# Shaping a minibinder against an ArsR/SmtB family regulator

The starting design is a helical minibinder of 91 residues that lays its third helix across a bacterial ArsR/SmtB family metalloregulatory transcription factor.

Target: MENVLKLMKALSDETKLRIMFLLLEEELCVCELESVLGMEQSRISHALRVLRESGLISERRQAKWMFYKAADLPLALKAYLTEEAETDPRSKGDRIAASELLSSDKPRSKRCPLRDKD

Starting design: GRAERLERAALYFFELGQRTPDPRRARILFEIARAIFERYIDEAKRRAESEEEREELEDAGIEFWFEARRLRFRAEREEREEERRRRRRRR

Co-folded model of the target and the binder:
Amino acid sequence: MENVLKLMKALSDETKLRIMFLLLEEELCVCELESVLGMEQSRISHALRVLRESGLISERRQAKWMFYKAADLPLALKAYLTEEAETDPRSKGDRIAASELLSSDKPRSKRCPLRDKD
Amino acid sequence: GRAERLERAALYFFELGQRTPDPRRARILFEIARAIFERYIDEAKRRAESEEEREELEDAGIEFWFEARRLRFRAEREEREEERRRRRRRR
């Protein structure tokens, strides 16, 4: 019961749900989430901490970057969340914004030394 | 060695993705390249003799990861645009 309560509390608001839905398919950093969701970094960071402590997401460090992704979730839970993320209008809008950010506009960090955009 | 083979394989798939006209196939090739390059970096870091060398390898890894991700998203966008063009030409 305690694990179920933690999950329900972690997913109890719109911000955490939007973040969770984005992270089901992609690894993202805080600045990318901030850009997509239009929220202050402190609000995003707090939500990420709650999601991580509940076991819904994990973090991965690479160089100076911290990335977040969905944890290895129980199959039924992942299937449910995936279906909701694919049908919810807000989630679909968020995923389009993320795709546009990551494909045509460089991530907010402009520190890719191999990237010489001509 | 193994690291050198991994690096060559990752670059092979990355370059193949750049030259592949079908956006769906290009997308998959970039994901393969990314996964192999991660393994290359892990192997090369195990053999690194200094912290400076490890940091350089980490930077190269993230640079490859960002570029592979960017090109994967561009391929996905092109796939969606191609689908729209086909629908507009349909009778």

Along that helix, binder I62, W65 and F66 cover a patch around the target's strand residues W65 and F67. Binder R69 and R72 face the acidic target residues E26, E27 and E32, while F73, R74 and R77 meet the target helix carrying S103.

All structures and outcomes here are predictions from models, untested by experiment. Each step mutates the reference, the best binder so far, which starts as this design.

## Step 1: I62->F, R69->H

I62 rests on target Q62, A63, W65 and F67. R69 forms a salt bridge with target E32, hydrogen-bonds to the E27 backbone and touches L102. Predicted recognition of the target is far poorer than in the reference, and no reliable pose emerges. Histidine is short and mostly neutral, so probably cannot replace arginine, though phenylalanine may also crowd the strands.

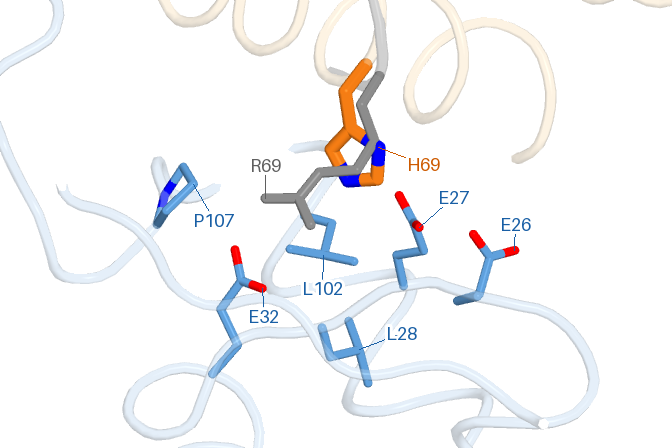
R69->H overlaid on the reference pose near target E27, E32 and L102, with the old side chain gray, the new one orange and the target blue. Only one of the repeated predictions is pictured each time, with dashes for its possible hydrogen bonds; the description keeps to bonds found in a majority of the models.

## Step 2: G61->L, E63->V, W65->M, F73->W

G61 and E63 only graze target Q62 and C112, respectively. Binder W65 lies on target E27 and F67, and F73 on E26, S99, L102 and S103. Probably, the binder now holds the target much less tightly. Its placement becomes uncertain, perhaps because one aromatic contact is removed and another enlarged.

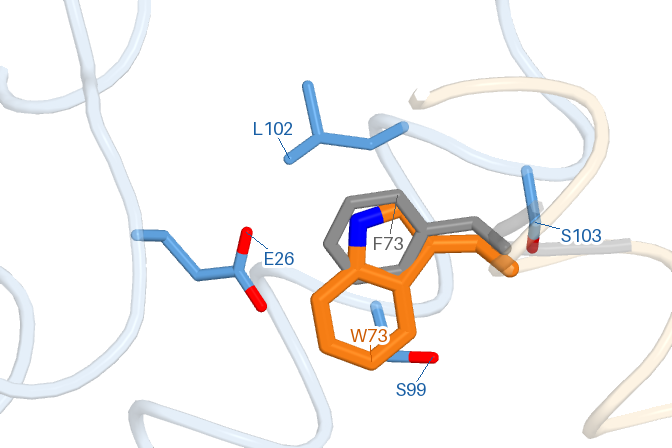
F73->W overlaid on the reference pose beside target E26, S99, L102 and S103.

## Step 3: I62->L, R69->K, F73->I, R74->N

These mutations span the interface, from I62 on the target strands, through R69 at target E32, to F73 and R74 against target S103. The predicted verdict is strongly destabilizing, with no dependable pose. Lysine keeps the charge but lacks arginine's flat hydrogen-bonding group, and isoleucine has no ring; either could matter.

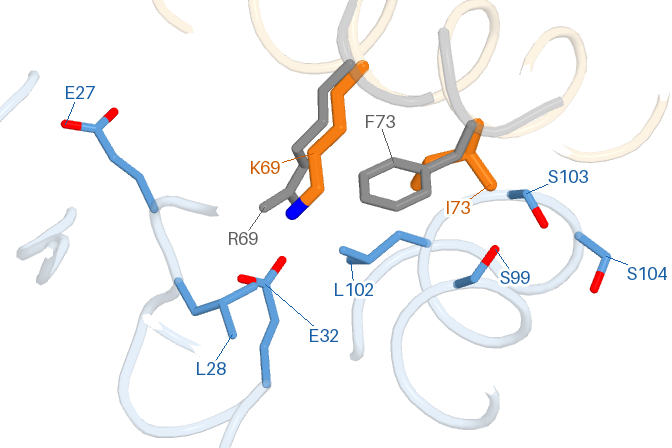
R69->K and F73->I overlaid on the reference pose near target E32, L102 and S103.

## Step 4: E63->I, W65->E

E63 just reaches target C112, while binder W65 covers target E27 and F67. Predicted binding drops sharply, and the model cannot settle on a complex. I suspect position 65, where glutamate would remove a broad ring and put negative charge beside target E27.

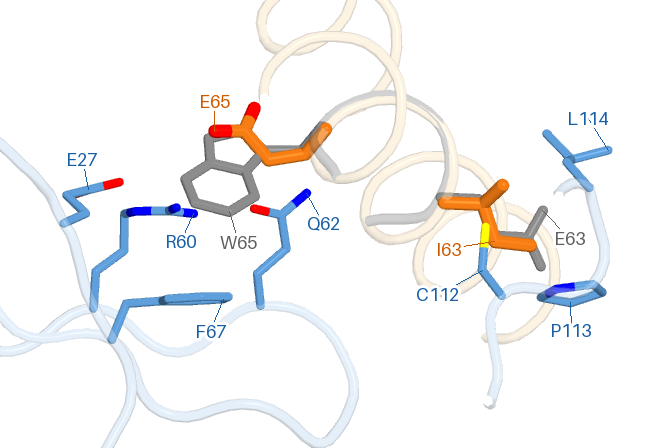
E63->I and W65->E overlaid on the reference pose near target E27, F67 and C112.

## Step 5: I62->Y, E63->A, R69->K, R74->T

I62 sits on the target strands and R69 pairs with target E32; E63 brushes target C112 and R74 touches S103. Binding is expected to go down a long way. No trustworthy pose remains to inspect, but extra bulk at 62 and the loss of R69 are again plausible causes.

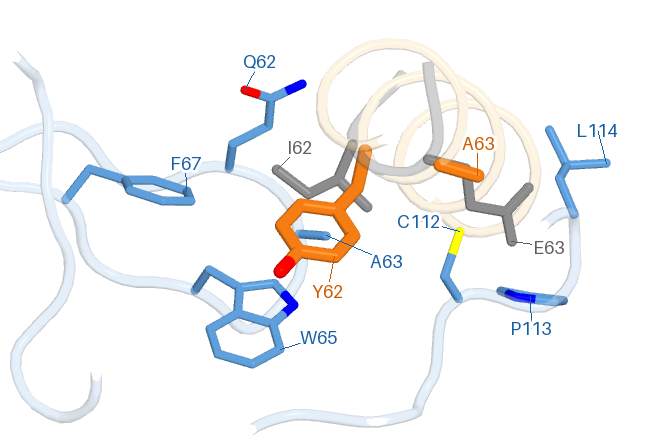
E63->A and I62->Y overlaid on the reference pose near target Q62, W65, F67 and C112.

## Step 6: E38->Q, I62->Y, E63->Y, E67->Y

E38, on helix 2, skims target R60, and E63 skims C112. I62 lies on the target strands, and binder E67 has no lasting partner. Modelled recognition is much poorer, without a credible pose. R69 is intact this time, so the added rings may simply be too bulky.

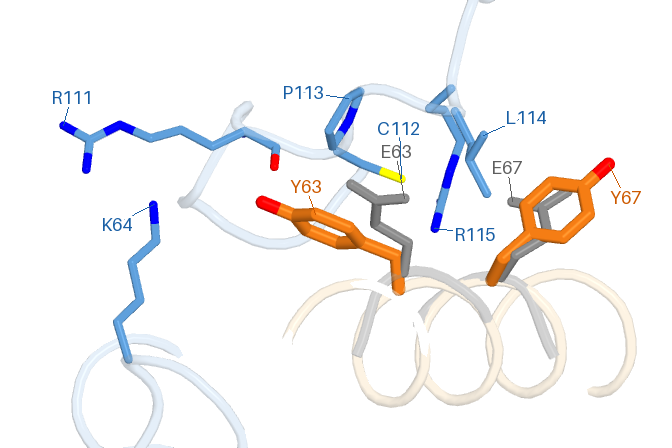
E63->Y and E67->Y overlaid on the reference pose near target K64 and R111 through R115.

## Step 7: E58->I, E63->V, R69->V, R77->N

E58 touches target A63, and E63 lies at the edge of C112. R69 bonds to target E27 and E32, and R77 to S103. The variant probably binds far less tightly, and it finds no convincing pose. Valine cannot make R69's polar bonds, and asparagine may fall short of S103.

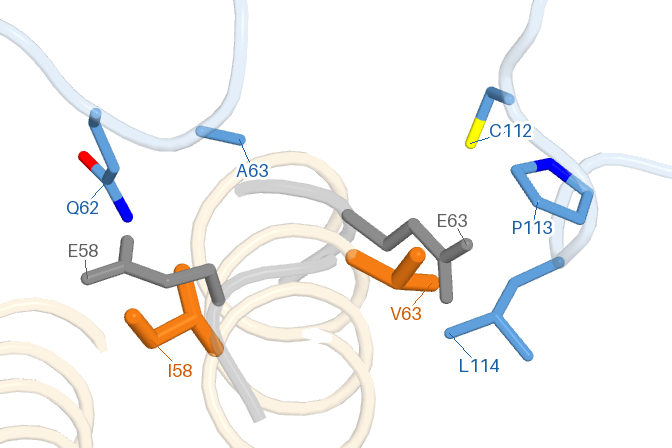
E63->V and E58->I overlaid on the reference pose near target Q62, A63 and C112.

## Step 8: E58->R, R69->K

E58 leans on target A63, while R69 links the target's E27 backbone and E32 side chain. The pair is computed to be heavily destabilizing, leaving the pose unresolved. Positive charge alone may be insufficient at 69, although the charge reversal at 58 prevents a clean attribution.

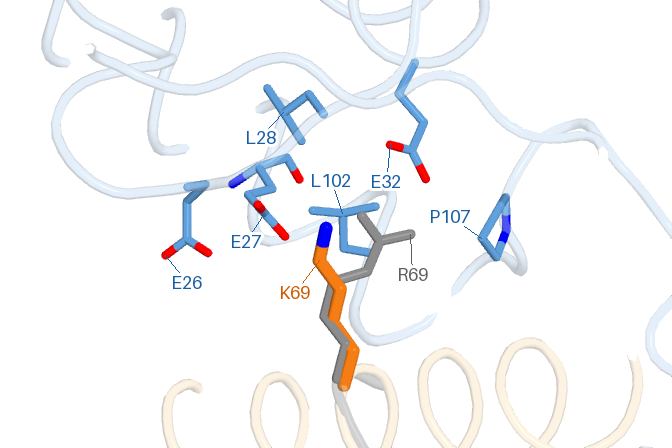
R69->K overlaid on the reference pose among target E26, E27, E32 and L102.

## Step 9: D22->S, E58->A

D22 is a loop residue with no persistent target contact, and E58 lies against target A63. Predicted binding rises, and this variant becomes the reference.

S22 stays clear of the target, and A58 only brushes A63. The pose shifts, however: binder R34 and E38 form salt bridges with target E26 and R60, respectively, and F66 reaches target R108. A shorter side chain at 58 may let the binder settle differently, though S22 could contribute indirectly.

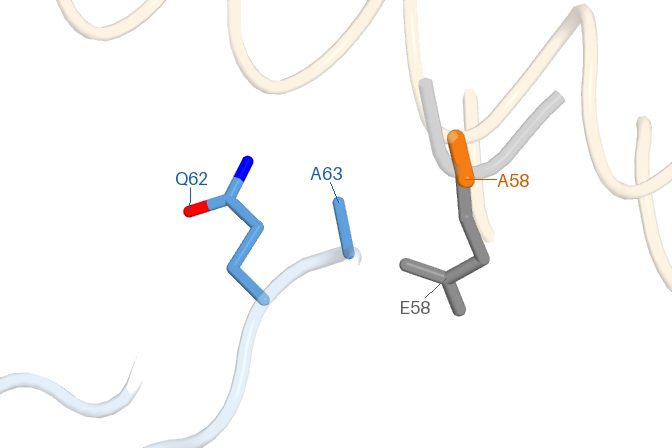
E58->A beside target Q62 and A63.

## Step 10: E38->Y, F66->W, R70->E, R74->N

E38 pairs with target R60, and F66 contacts target W65, F67 and R108. R70 and R74 both touch target S103 and pair with D105. Binding is predicted to go down steeply, with no clear pose. These salt bridges are presumably lost, and E70 would face a like charge in D105.

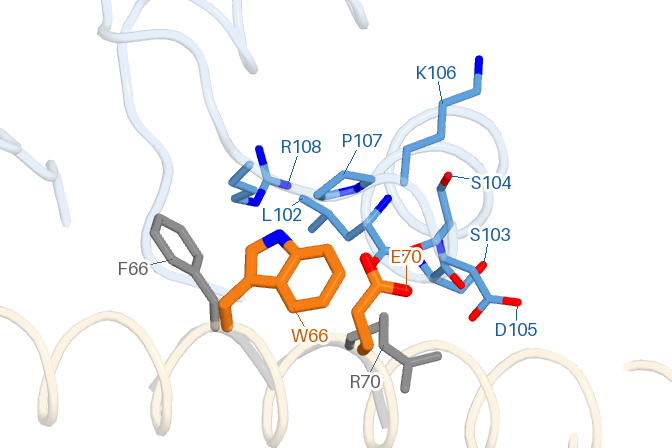
F66->W and R70->E overlaid on the reference pose along target L102 through R108.

## Step 11: R27->K, E38->A, F66->S, R72->Q

Binder R27 grazes target E25, E38 pairs with R60, and F66 covers the target's aromatic patch. R72 forms salt bridges with target E25 and E26. Predicted recognition is far below that of the reference, and the docking is unreliable. Serine would leave the patch partly uncovered, while A38 and Q72 give up charge pairs.

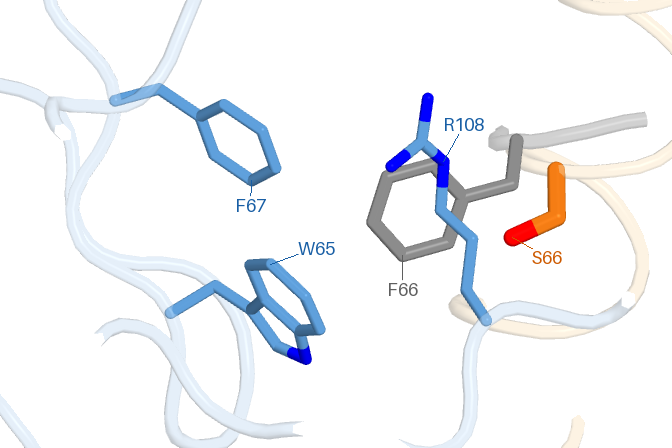
F66->S overlaid on the reference pose facing target W65, F67 and R108.

## Step 12: E38->M, D59->E, I62->V, F73->Y

E38 pairs with target R60, and D59 has no regular partner. I62 lies on the target strands, and F73 against target E26, S99, L102 and S103. Probably, these mutations leave the binder holding the target more tightly, and all are carried into the new reference.

Y73 keeps the ring's contacts and adds a hydrogen bond to target E26. V62 retains target Q62, W65 and F67, while M38 meets Q62 and E59 reaches A63. The salt bridges from position 38 to target R60 and from R72 to target E25 disappear, so neither seems essential. Tyrosine's hydroxyl is an attractive explanation, but it is not tested alone.

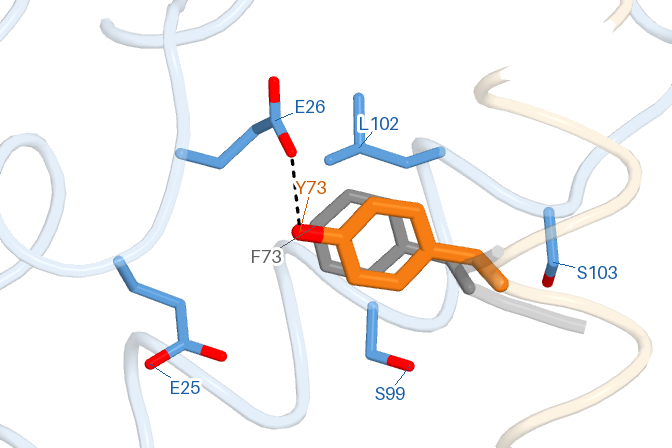
F73->Y among target E26, S99, L102 and S103.

## Step 13: M38->F, R70->F

M38 touches target Q62, and R70 runs along target S103, S104 and D105, pairing with the aspartate. The predicted effect on binding is strongly destabilizing.

F38 contacts target R60 and Q62. F70 covers the same residues as the arginine but loses the salt bridge, and binder R69 now lies near the like-charged target R111. Packing apparently does not compensate for poorer charge matching.

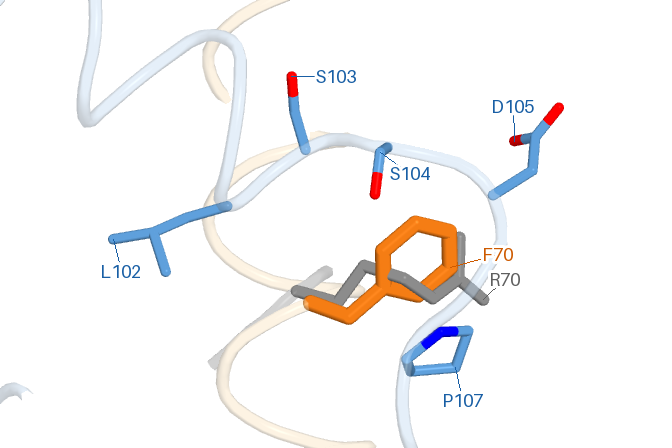
R70->F against target S103, S104 and D105.

## Step 14: E59->M, Y73->D

E59 touches target A63, and Y73 hydrogen-bonds to target E26 while lying on S99, L102 and S103. Computed binding falls markedly, and no pose is well supported. Aspartate is the likelier cause, since it removes the ring and brings an acid toward E26.

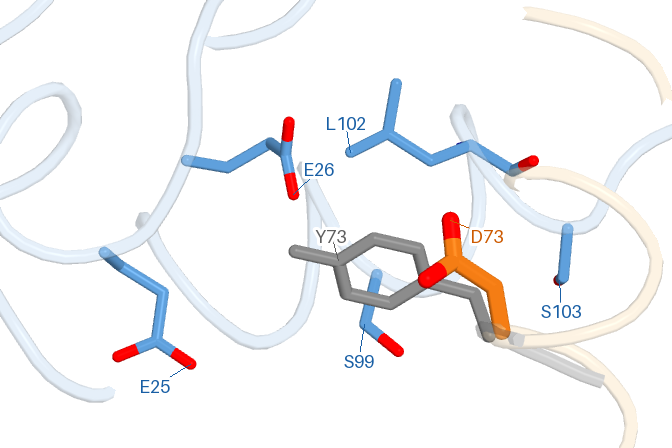
Y73->D overlaid on the reference pose near target E26, S99 and L102.

## Step 15: A58->S, F66->Y, R74->L, R77->Y

A58 touches target A63 and makes a backbone hydrogen bond to Q62; F66 sits on the aromatic patch. R74 pairs with target D105, and R77 bonds to S103. Expected binding goes down greatly, with the binder's position in doubt. Losing both arginines may strip this end of its polar contacts, and a hydroxyl at 66 could be awkward to bury.

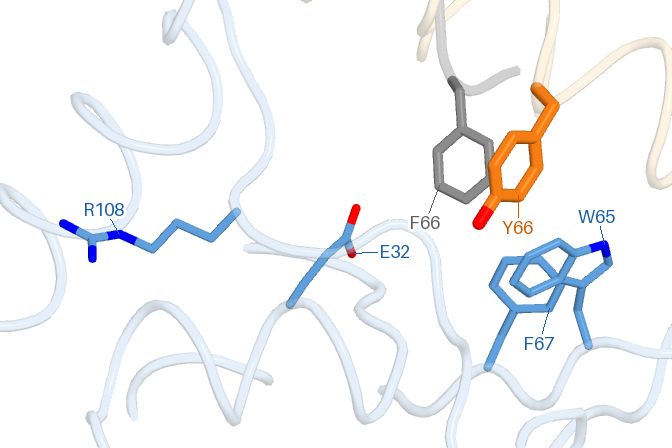
F66->Y near target E32, W65, F67 and R108.

## Step 16: E59->K, R74->N

E59 contacts target A63, while R74 touches target S103 and pairs with D105. Recognition is predicted to be much poorer, and the complex is left undefined. Asparagine cannot form that salt bridge, and K59 may be unwelcome near the target's basic R60 and K64.

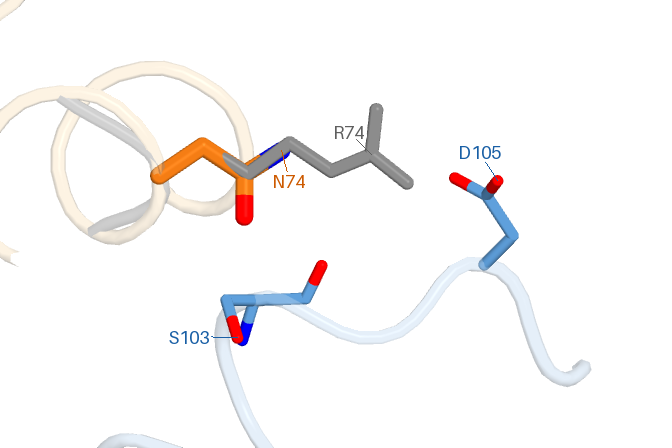
R74->N overlaid on the reference pose beside target S103 and D105.

## Step 17: T20->S, I36->T, A58->D, R74->K

T20, in a loop, and I36, on helix 2, make no sustained target contact. A58 meets target Q62 and A63, and R74 meets S103 and D105. The binder probably grips the target more tightly with this set, which becomes the reference.

D58 keeps the backbone hydrogen bond and now also packs against target Q62. K74 only skims S103 and D105, so a firm salt bridge there appears dispensable. S20 and T36 remain off the interface. The closer fit at 58 may help, but the credit cannot be divided.

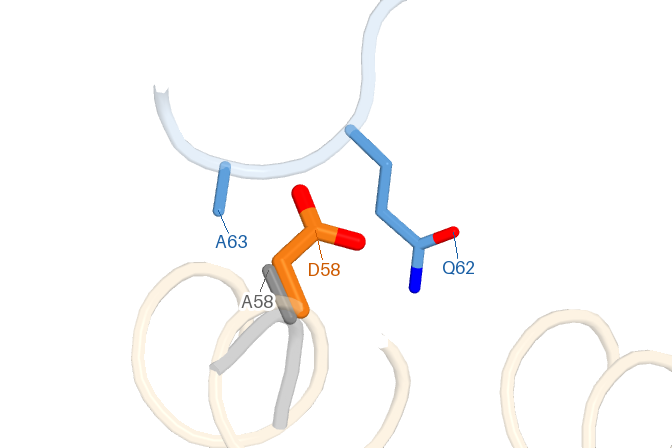
A58->D beside target Q62 and A63.

## Step 18: E7->L, D42->E

Neither E7, on helix 1, nor D42, on helix 2, has a consistent target contact. The predicted verdict is roughly neutral, and the reference stays. The new side chains do not engage the target either, which likely explains the indifference.

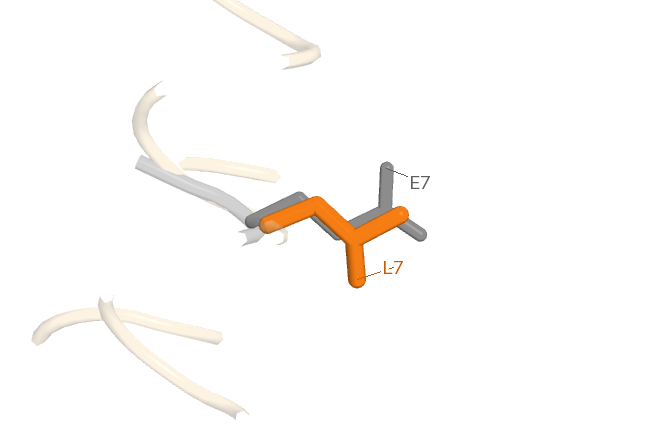
E7->L, with no target residue near enough to draw.

## Step 19: R34->G, E59->W, F66->L, R69->W

R34 pairs with target E26, E59 brushes A63, and F66 lies on target W65 and F67. R69 bonds to target E27 and E32. Modelled binding drops substantially.

The binder takes a different pose: W59 lands on target V4 and L77, L66 on N3 and V4, and W69 on R52, E53 and G55, while G34 has no stable contact. Removing the arginines that face the acidic region probably helps dislodge it.

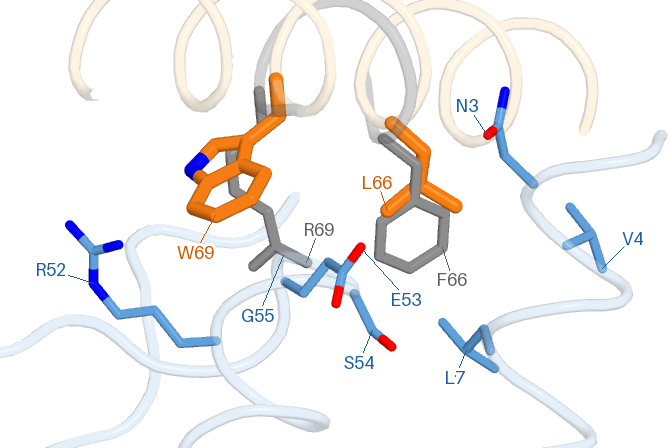
R69->W and F66->L near target N3, V4, R52, E53 and G55, with the old binder overlaid on the new pose.

## The final design and what the target asks for

The best design is that of step 17, which has a confidently modelled interface and is predicted to bind far better than the start. It carries T20->S, D22->S, I36->T, E38->M, E58->D, D59->E, I62->V, F73->Y and R74->K.

Final design: GRAERLERAALYFFELGQRSPSPRRARILFEIARATFMRYIDEAKRRAESEEEREELDEAGVEFWFEARRLRYKAEREEREEERRRRRRRR

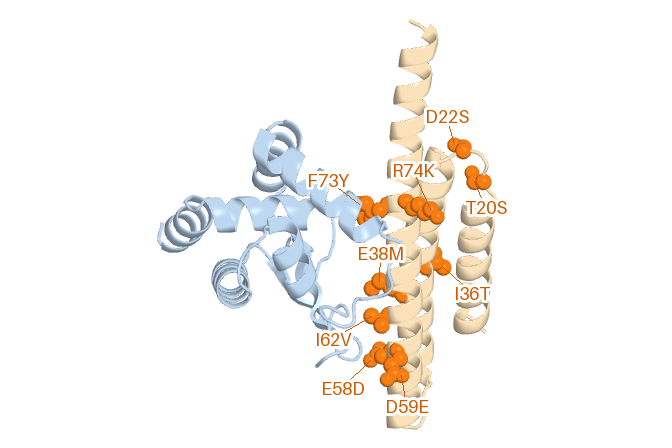
The final complex, with the target pale blue, the binder pale orange and side chains that differ from the start as orange spheres.

Since no mutation is tested alone, the preferences are inferences. Over the target's strands, the predictions favor a compact, branched side chain such as valine at binder 62, with binder W65 and F66 covering the target's F67 patch. Beside these, a short alanine or aspartate at 58 suits target Q62 and A63, and methionine at 38 lies against target R60.

The target's acidic region is best met by binder R69, bonding to E32 and the E27 backbone, and by R34, pairing with E26. Tyrosine at 73 combines packing on target L102 with a hydrogen bond to E26. Farther along, the predictions favor R70 for target D105, R77 for S103, and arginine or lysine at 74.

They disfavor aromatic bulk at 62, replacing the rings at 65 and 66, losing R69 even to lysine, and placing acids at 65, 70 or 73, opposite the target's own. One such pairing, binder E76 near target E25, remains in the final design, and its cost is untested.